Designing a minibinder against a four helix bundle protein

The target is a four helix bundle protein from Flavobacteriaceae.

Target sequence: MTSAELEYRLIDFAVGCIKLTKTVVKSFAAEHMSGQLIRSSTSSALNYSESIGASSYRDYINKMQICLKELRESKTNLIIQSKSDFYEDNKATEYLIEEANELVKIFSKSIATSKQNNKKI

Starting binder sequence: QAAISPSSSVARLRSLVEALAEAIERHSGLSPEDKREFRRLIRYLTRRVELIEYNSDYSDKDKREARKMYKFLDEIDKLLQ

Computed backbone of the complex, before any changes:
């Protein structure tokens, strides 16, 4: 998977999260969790895009680690929403949880691989 | 090996721009921190959209879509001020 493909996959994830929040129940908890989800999901895409243009290995790893952190926050938020009956139908939420989990695995592996390659230099 | 097609990339950018605009309009009382983060994302999207105009891989239709997104991003930015 190319860096461009992964960047657009993160964009698709953020769009899915934002669209999900349009159907959330009206409550203080739902509004709060939805705002946090929009922030974390969009921030993951932005930090990955910044990592592509990173000025150094350390800048690259830092941006990648922030991206991973935001994806984990998004995953946890979606799981909490799923268990809290925020939606009549959890199908979209469950799809996004599965995608968030896959993205977390991709970034965890990419960071580990980058650290291994940096040791060779 | 499969690259993102120009038309697919434009459609995905448009989806994010539209979703973001709807979220901003729907949410009253955004914090100063939230506004700063959304404006950072808007600047990112604006730069991606601007580059489409000068890239020969994009069709005239895609470039028209990009110009529409550019204007819309400017409008969204004003909502955050």

Every structure and outcome here is a computed prediction, and none has been checked by experiment.

Q: What does R26I do to the starting binder?

A: It is predicted to be harmful. R26, on the binder's first helix, hydrogen-bonds to target T21 and rests against target K22. Isoleucine keeps only the K22 contact, while binder H27 takes over the bond to T21. A branched hydrocarbon may suit this polar spot poorly. The starting design remains the parent, the best design so far, on which each step builds and against which it is judged.

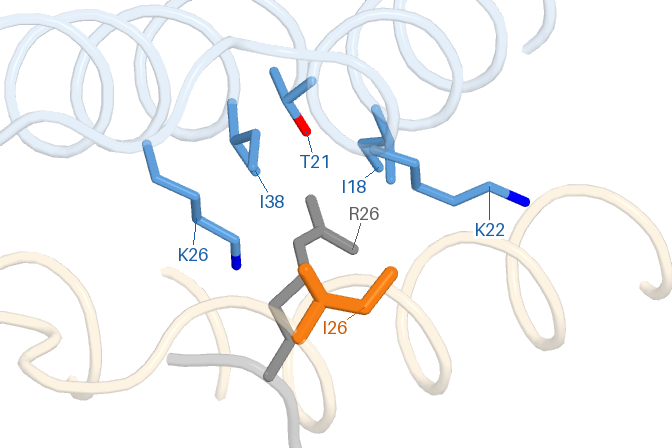
R26I near target T21 and K22, with the old side chain in gray, the new one in orange and target residues in blue. These views use one predicted model apiece and draw its polar contacts as dashes; a bond that most other predictions lack is treated as absent in the text.

Q: How does R48Q fare on the binder's second helix?

A: The edit is predicted to be very harmful. R48 forms a salt bridge with target E7 and a hydrogen bond to target Y8, and with glutamine the binder has no reliable placement. The likely reason is that glutamine lacks both the charge and the reach of arginine.

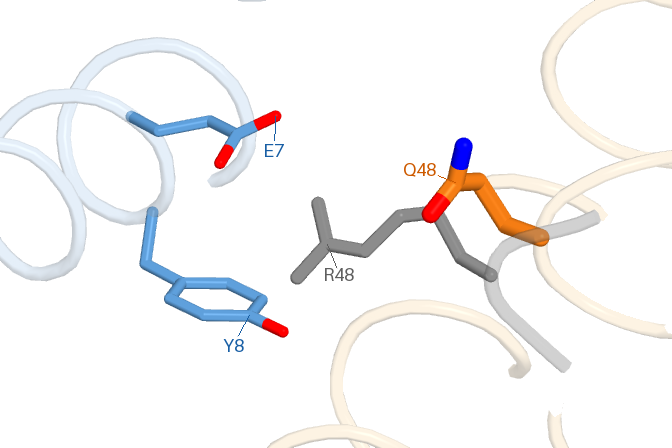
R48Q with target E7 and Y8.

Q: What about I4R, in the binder's opening loop?

A: This is predicted to be harmful. I4 lies against target E5 and Y8, whereas arginine finds no lasting partner, and the bond from binder R26 to target T21 also disappears. Despite the nearby glutamate, the site seems to prefer compact nonpolar packing to a long, charged side chain.

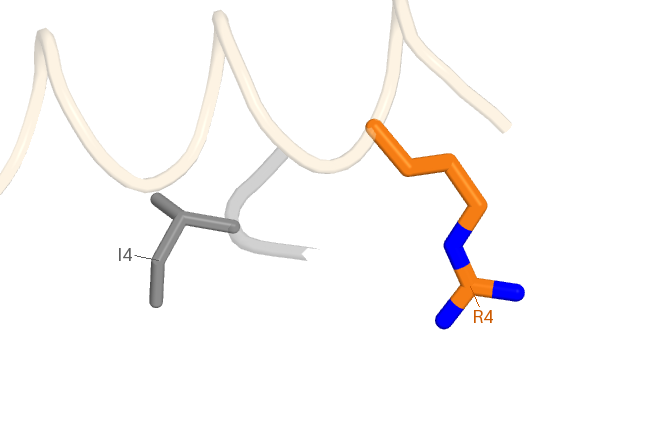
I4R, with the old binder laid onto the new pose and no target residue close enough to draw.

Q: What follows from S15G on the first helix?

A: The change is predicted to be harmful. Serine sits against target V15, which glycine only grazes. Removing the side chain probably costs packing, and glycine's flexibility may also loosen the helix.

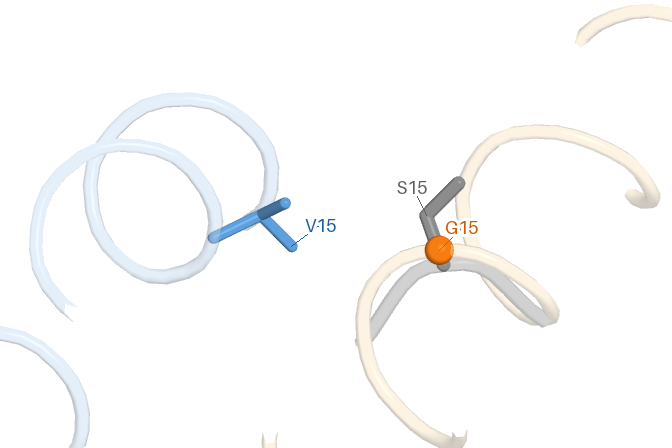
S15G with target V15.

Q: How does the pair A2Y+R48N turn out?

A: It is predicted to be very harmful, and the complex has no dependable pose. Binder A2 only brushes target E5, while R48 holds target E7 and Y8. The edits are not separated, but the earlier R48Q result makes the missing arginine the likelier cause.

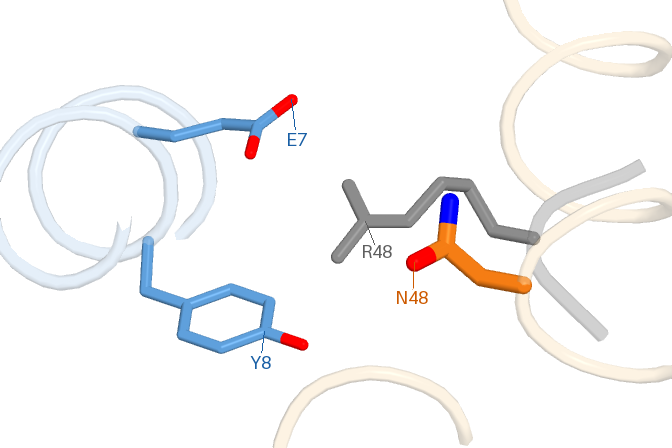
R48N with target E7 and Y8.

Q: What happens with L41I on the second helix?

A: This swap is predicted to be harmless, performing about like the parent. Both side chains lean on target T42. They are equal in size and similarly nonpolar, which may be why moving the branch matters little. The parent keeps leucine.

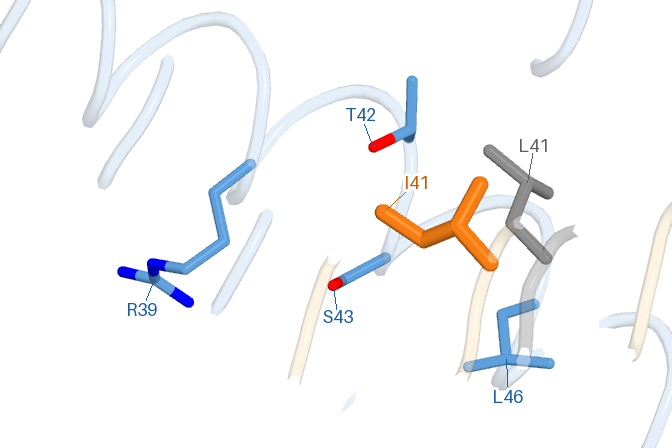
L41I with target R39, T42, S43 and L46.

Q: What is the effect of R12F on the first helix?

A: It is predicted to be very harmful. R12 lies against target Y8 and D12 and forms a salt bridge with the latter. With phenylalanine, no convincing pose emerges. A rigid ring cannot pair with aspartate, and its bulk may also fit badly.

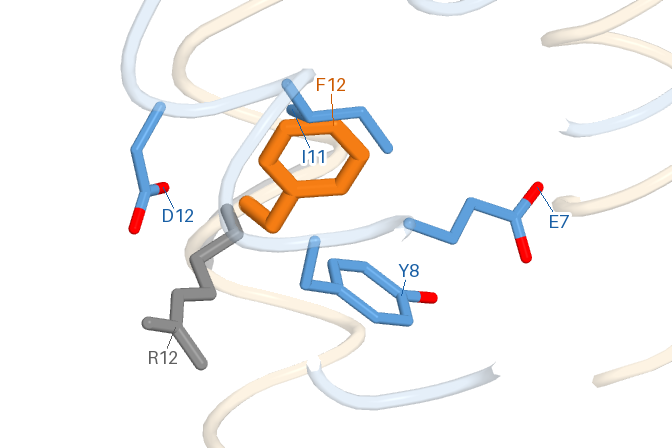
R12F with target E7, Y8, I11 and D12, the variant laid onto the earlier design's pose.

Q: What comes of reversing a charge with E37R?

A: The reversal is predicted to be harmless, with no real gain either. On the second helix, E37 touches target R39 without a salt bridge. Arginine keeps that contact despite bringing like charges together, so charge seems to matter little here. The edit is not carried forward.

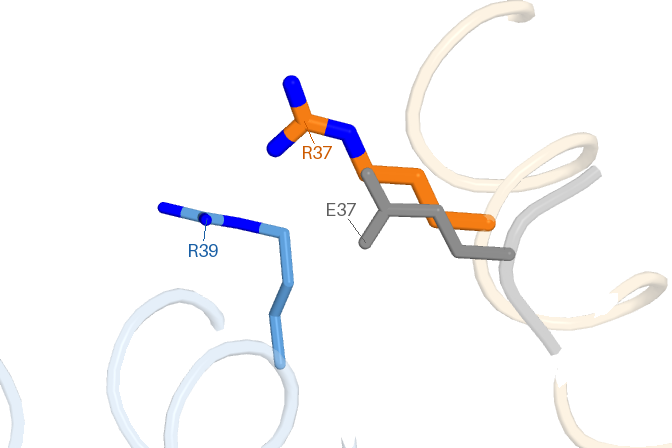
E37R with target R39.

Q: How do A19M+E22N fare together on the first helix?

A: They are predicted to be very harmful. In the parent, A19 fits against target I18 and E22 forms a salt bridge with target K22, but the variant cannot be placed with confidence. Methionine may crowd a tight site, or asparagine may weaken the helix and forfeit the charge pair. This step cannot tell these apart.

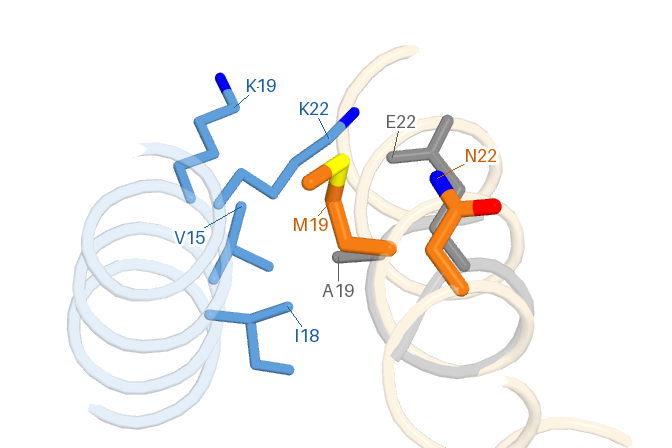
A19M+E22N with target V15, I18, K19 and K22.

Q: What does Y44W do on the second helix?

A: It is predicted to be very helpful. Tyrosine hydrogen-bonds to target E7 and contacts target L46 and S49. Tryptophan gives up the E7 bond, keeps the other contacts, reaches target I11 and A45, and hydrogen-bonds to S49. Its broader ring probably fills this largely nonpolar patch better while still offering a donor. This design becomes the parent.

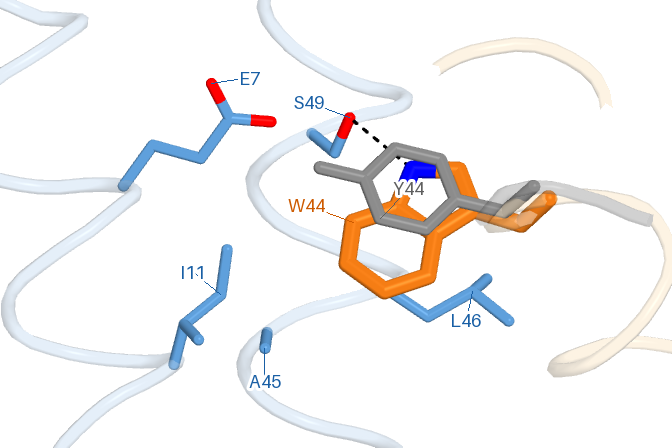
Y44W with target E7, I11, A45, L46 and S49.

Q: What about H27N, in the loop after the first helix?

A: The edit is predicted to be harmless, leaving the design about level. Histidine merely skims target E31 and G35, and asparagine makes no stable contact, so there is apparently little to lose. The parent stands.

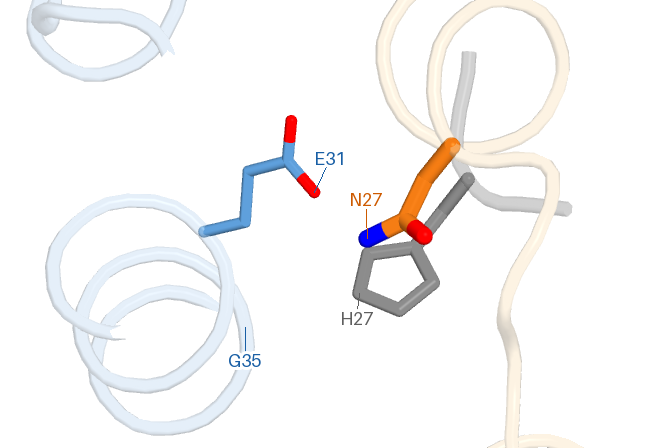
H27N with target E31 and G35.

Q: What results from L41V?

A: This is predicted to be helpful. In the current parent, leucine touches target T42 and L46, and so does valine, so the contacts do not explain the gain. Since isoleucine made little difference earlier, smaller size is a more plausible reason than branching. V41 joins W44 in the parent.

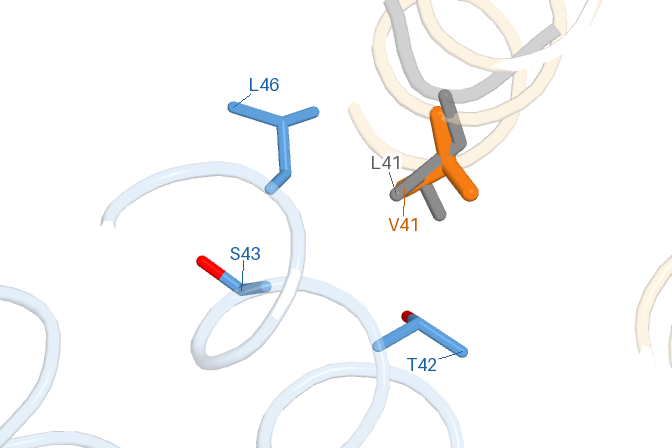
L41V with target T42, S43 and L46.

Q: How does R12I compare with this parent?

A: It is predicted to be harmful. Isoleucine keeps the contact with target Y8 and adds target I11, but the salt bridge to target D12 is gone. Binder A2 gains a backbone hydrogen bond to target E5 as binder A3 loses its contact there. Together with R12F, this suggests that nonpolar packing cannot replace the charge pair.

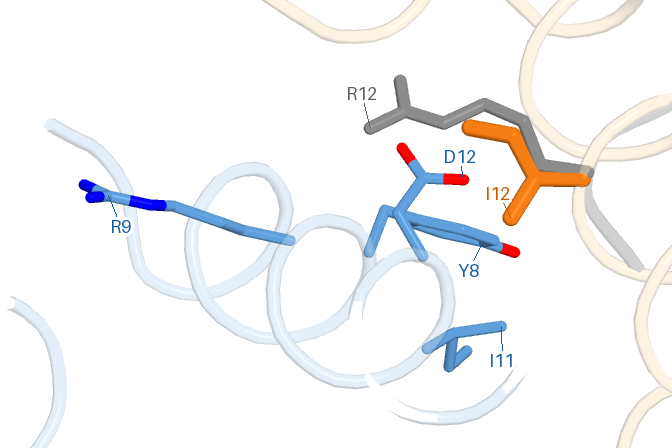
R12I with target Y8, R9, I11 and D12.

Q: What is the result of S15W+W44N?

A: The pair is predicted to be very harmful. W15 keeps target V15 and reaches target K19, but N44 retains only target L46, losing I11, A45 and S49. Elsewhere, binder S8, S9 and R12 gain contacts while A3, L13 and R40 lose some. Removing the large ring at position 44 is a likely cause, though W15 may share the blame.

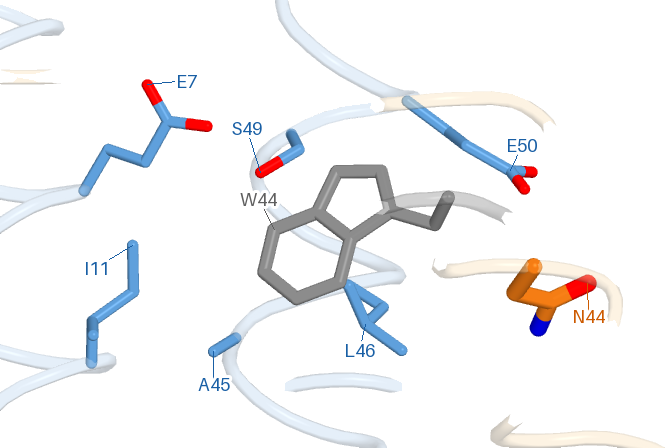
W44N with target E7, I11, A45, L46, S49 and E50.

Q: What happens with R40K on the second helix?

A: It is predicted to be harmless, with little overall change. Arginine lies along target L46 and forms a salt bridge with target E50, while lysine loses the bridge and hardly meets L46. Evidently not every salt bridge carries much weight. The parent keeps arginine.

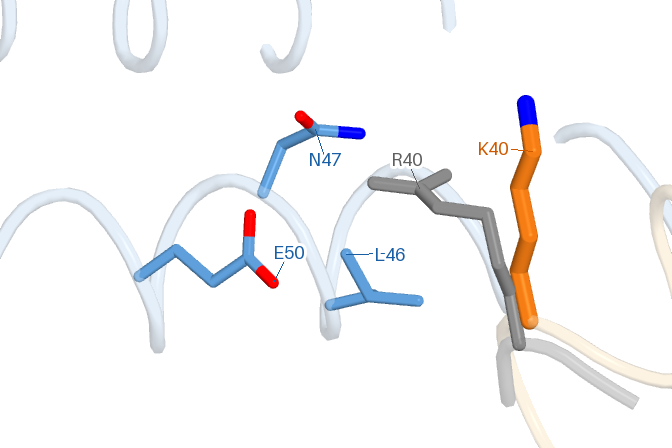
R40K with target L46, N47 and E50.

Q: How does R26Q fare?

A: The substitution is predicted to be harmless, and the parent stays as it is. Glutamine keeps neither the bond to target T21 nor the contact with target K22. Those contacts therefore look dispensable, and the earlier cost of R26I may reflect isoleucine's own shape or greasiness.

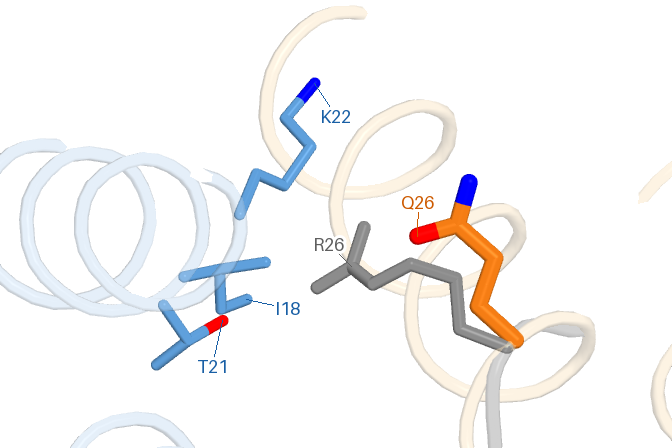
R26Q with target I18, T21 and K22.

Q: What do E22S+A23F do on the first helix?

A: Together they are predicted to be harmless, ending about even with the parent. Serine gives up the salt bridge to target K22. Where A23 only brushes target I18 and I38, phenylalanine settles against target G35 and I38, and binder D34 gains a hydrogen bond to target Q36. Gains and losses may cancel, or each may be small. Neither edit is kept.

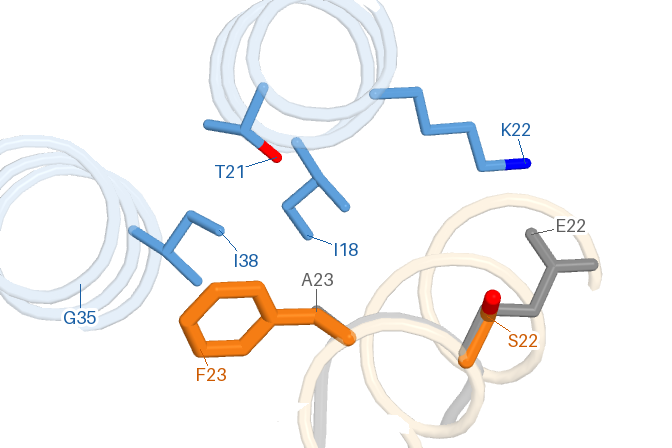
E22S+A23F with target I18, T21, K22, G35 and I38.

Q: What comes of I4V+H27M, both in binder loops?

A: This combination is predicted to be helpful. Valine preserves isoleucine's contacts with target A4, E5 and Y8, though binder A3 loses its contact with E5. H27 scarcely reaches target E31, whereas methionine rests on target I38. That new nonpolar contact is an appealing explanation, but neither edit is tested alone. Both enter the parent.

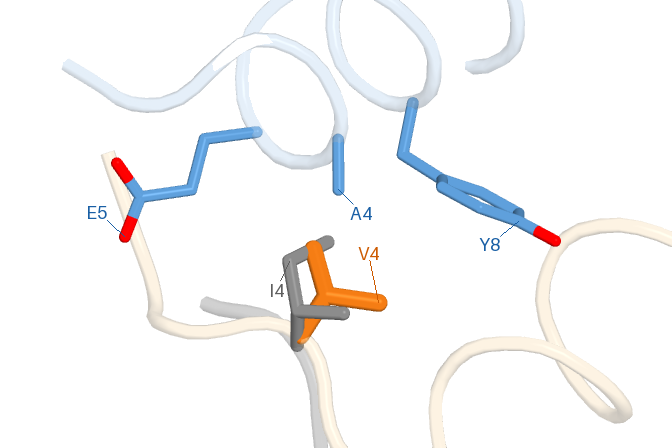
I4V with target A4, E5 and Y8.

Q: What is the effect of A3R+S15D?

A: They are predicted to be harmless, bringing no clear change. In the binder's opening loop, position 3 only grazes target E5 as either alanine or arginine. Aspartate meets target V15 as serine does, suggesting that a small side chain suffices there even when charged. The parent is retained.

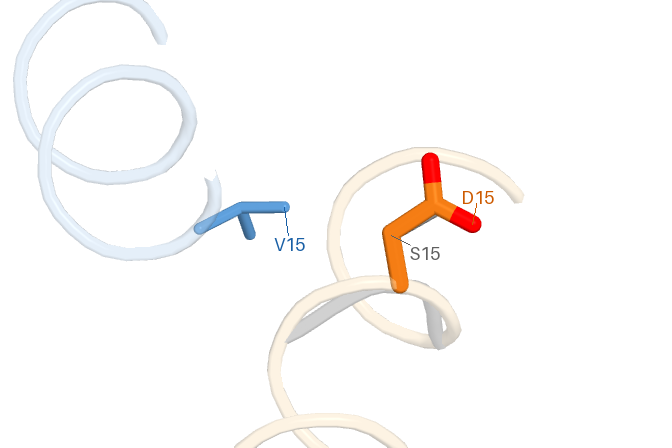
S15D with target V15.

The best design overall carries I4V+H27M+L41V+Y44W. It is predicted to be far better than the start, and its interface is modelled with confidence.

Final binder sequence: QAAVSPSSSVARLRSLVEALAEAIERMSGLSPEDKREFRRVIRWLTRRVELIEYNSDYSDKDKREARKMYKFLDEIDKLLQ

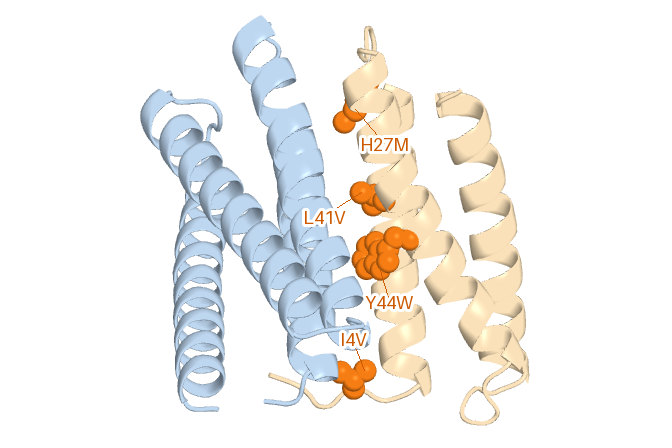
The final complex, with the target in pale blue, the binder in pale orange and side chains that differ from the start as orange spheres.

What does this target want from a binder? The predictions favor arginine at binder position 48, facing target E7 and Y8, and at position 12, facing target D12. They favor tryptophan at 44, covering target I11, A45 and L46 and hydrogen-bonding to S49, and a small nonpolar valine at 41 against target T42 and L46.

Around these anchors, they favor a compact nonpolar residue at binder position 4 and a small side chain at 15, with methionine at 27 supported only alongside V4. Binder L13, L16, L20 and F38 contact target Y8, I11, V15, I18 and I38, but their importance is untested. Binder positions 37 and 40 tolerate the changes tried, and 26 accepts glutamine.

The predictions argue against replacing either anchoring arginine with a neutral residue, and against arginine at binder position 4, glycine at 15 and isoleucine at 26. They also disfavor S15W+W44N and A19M+E22N, each judged only as a pair.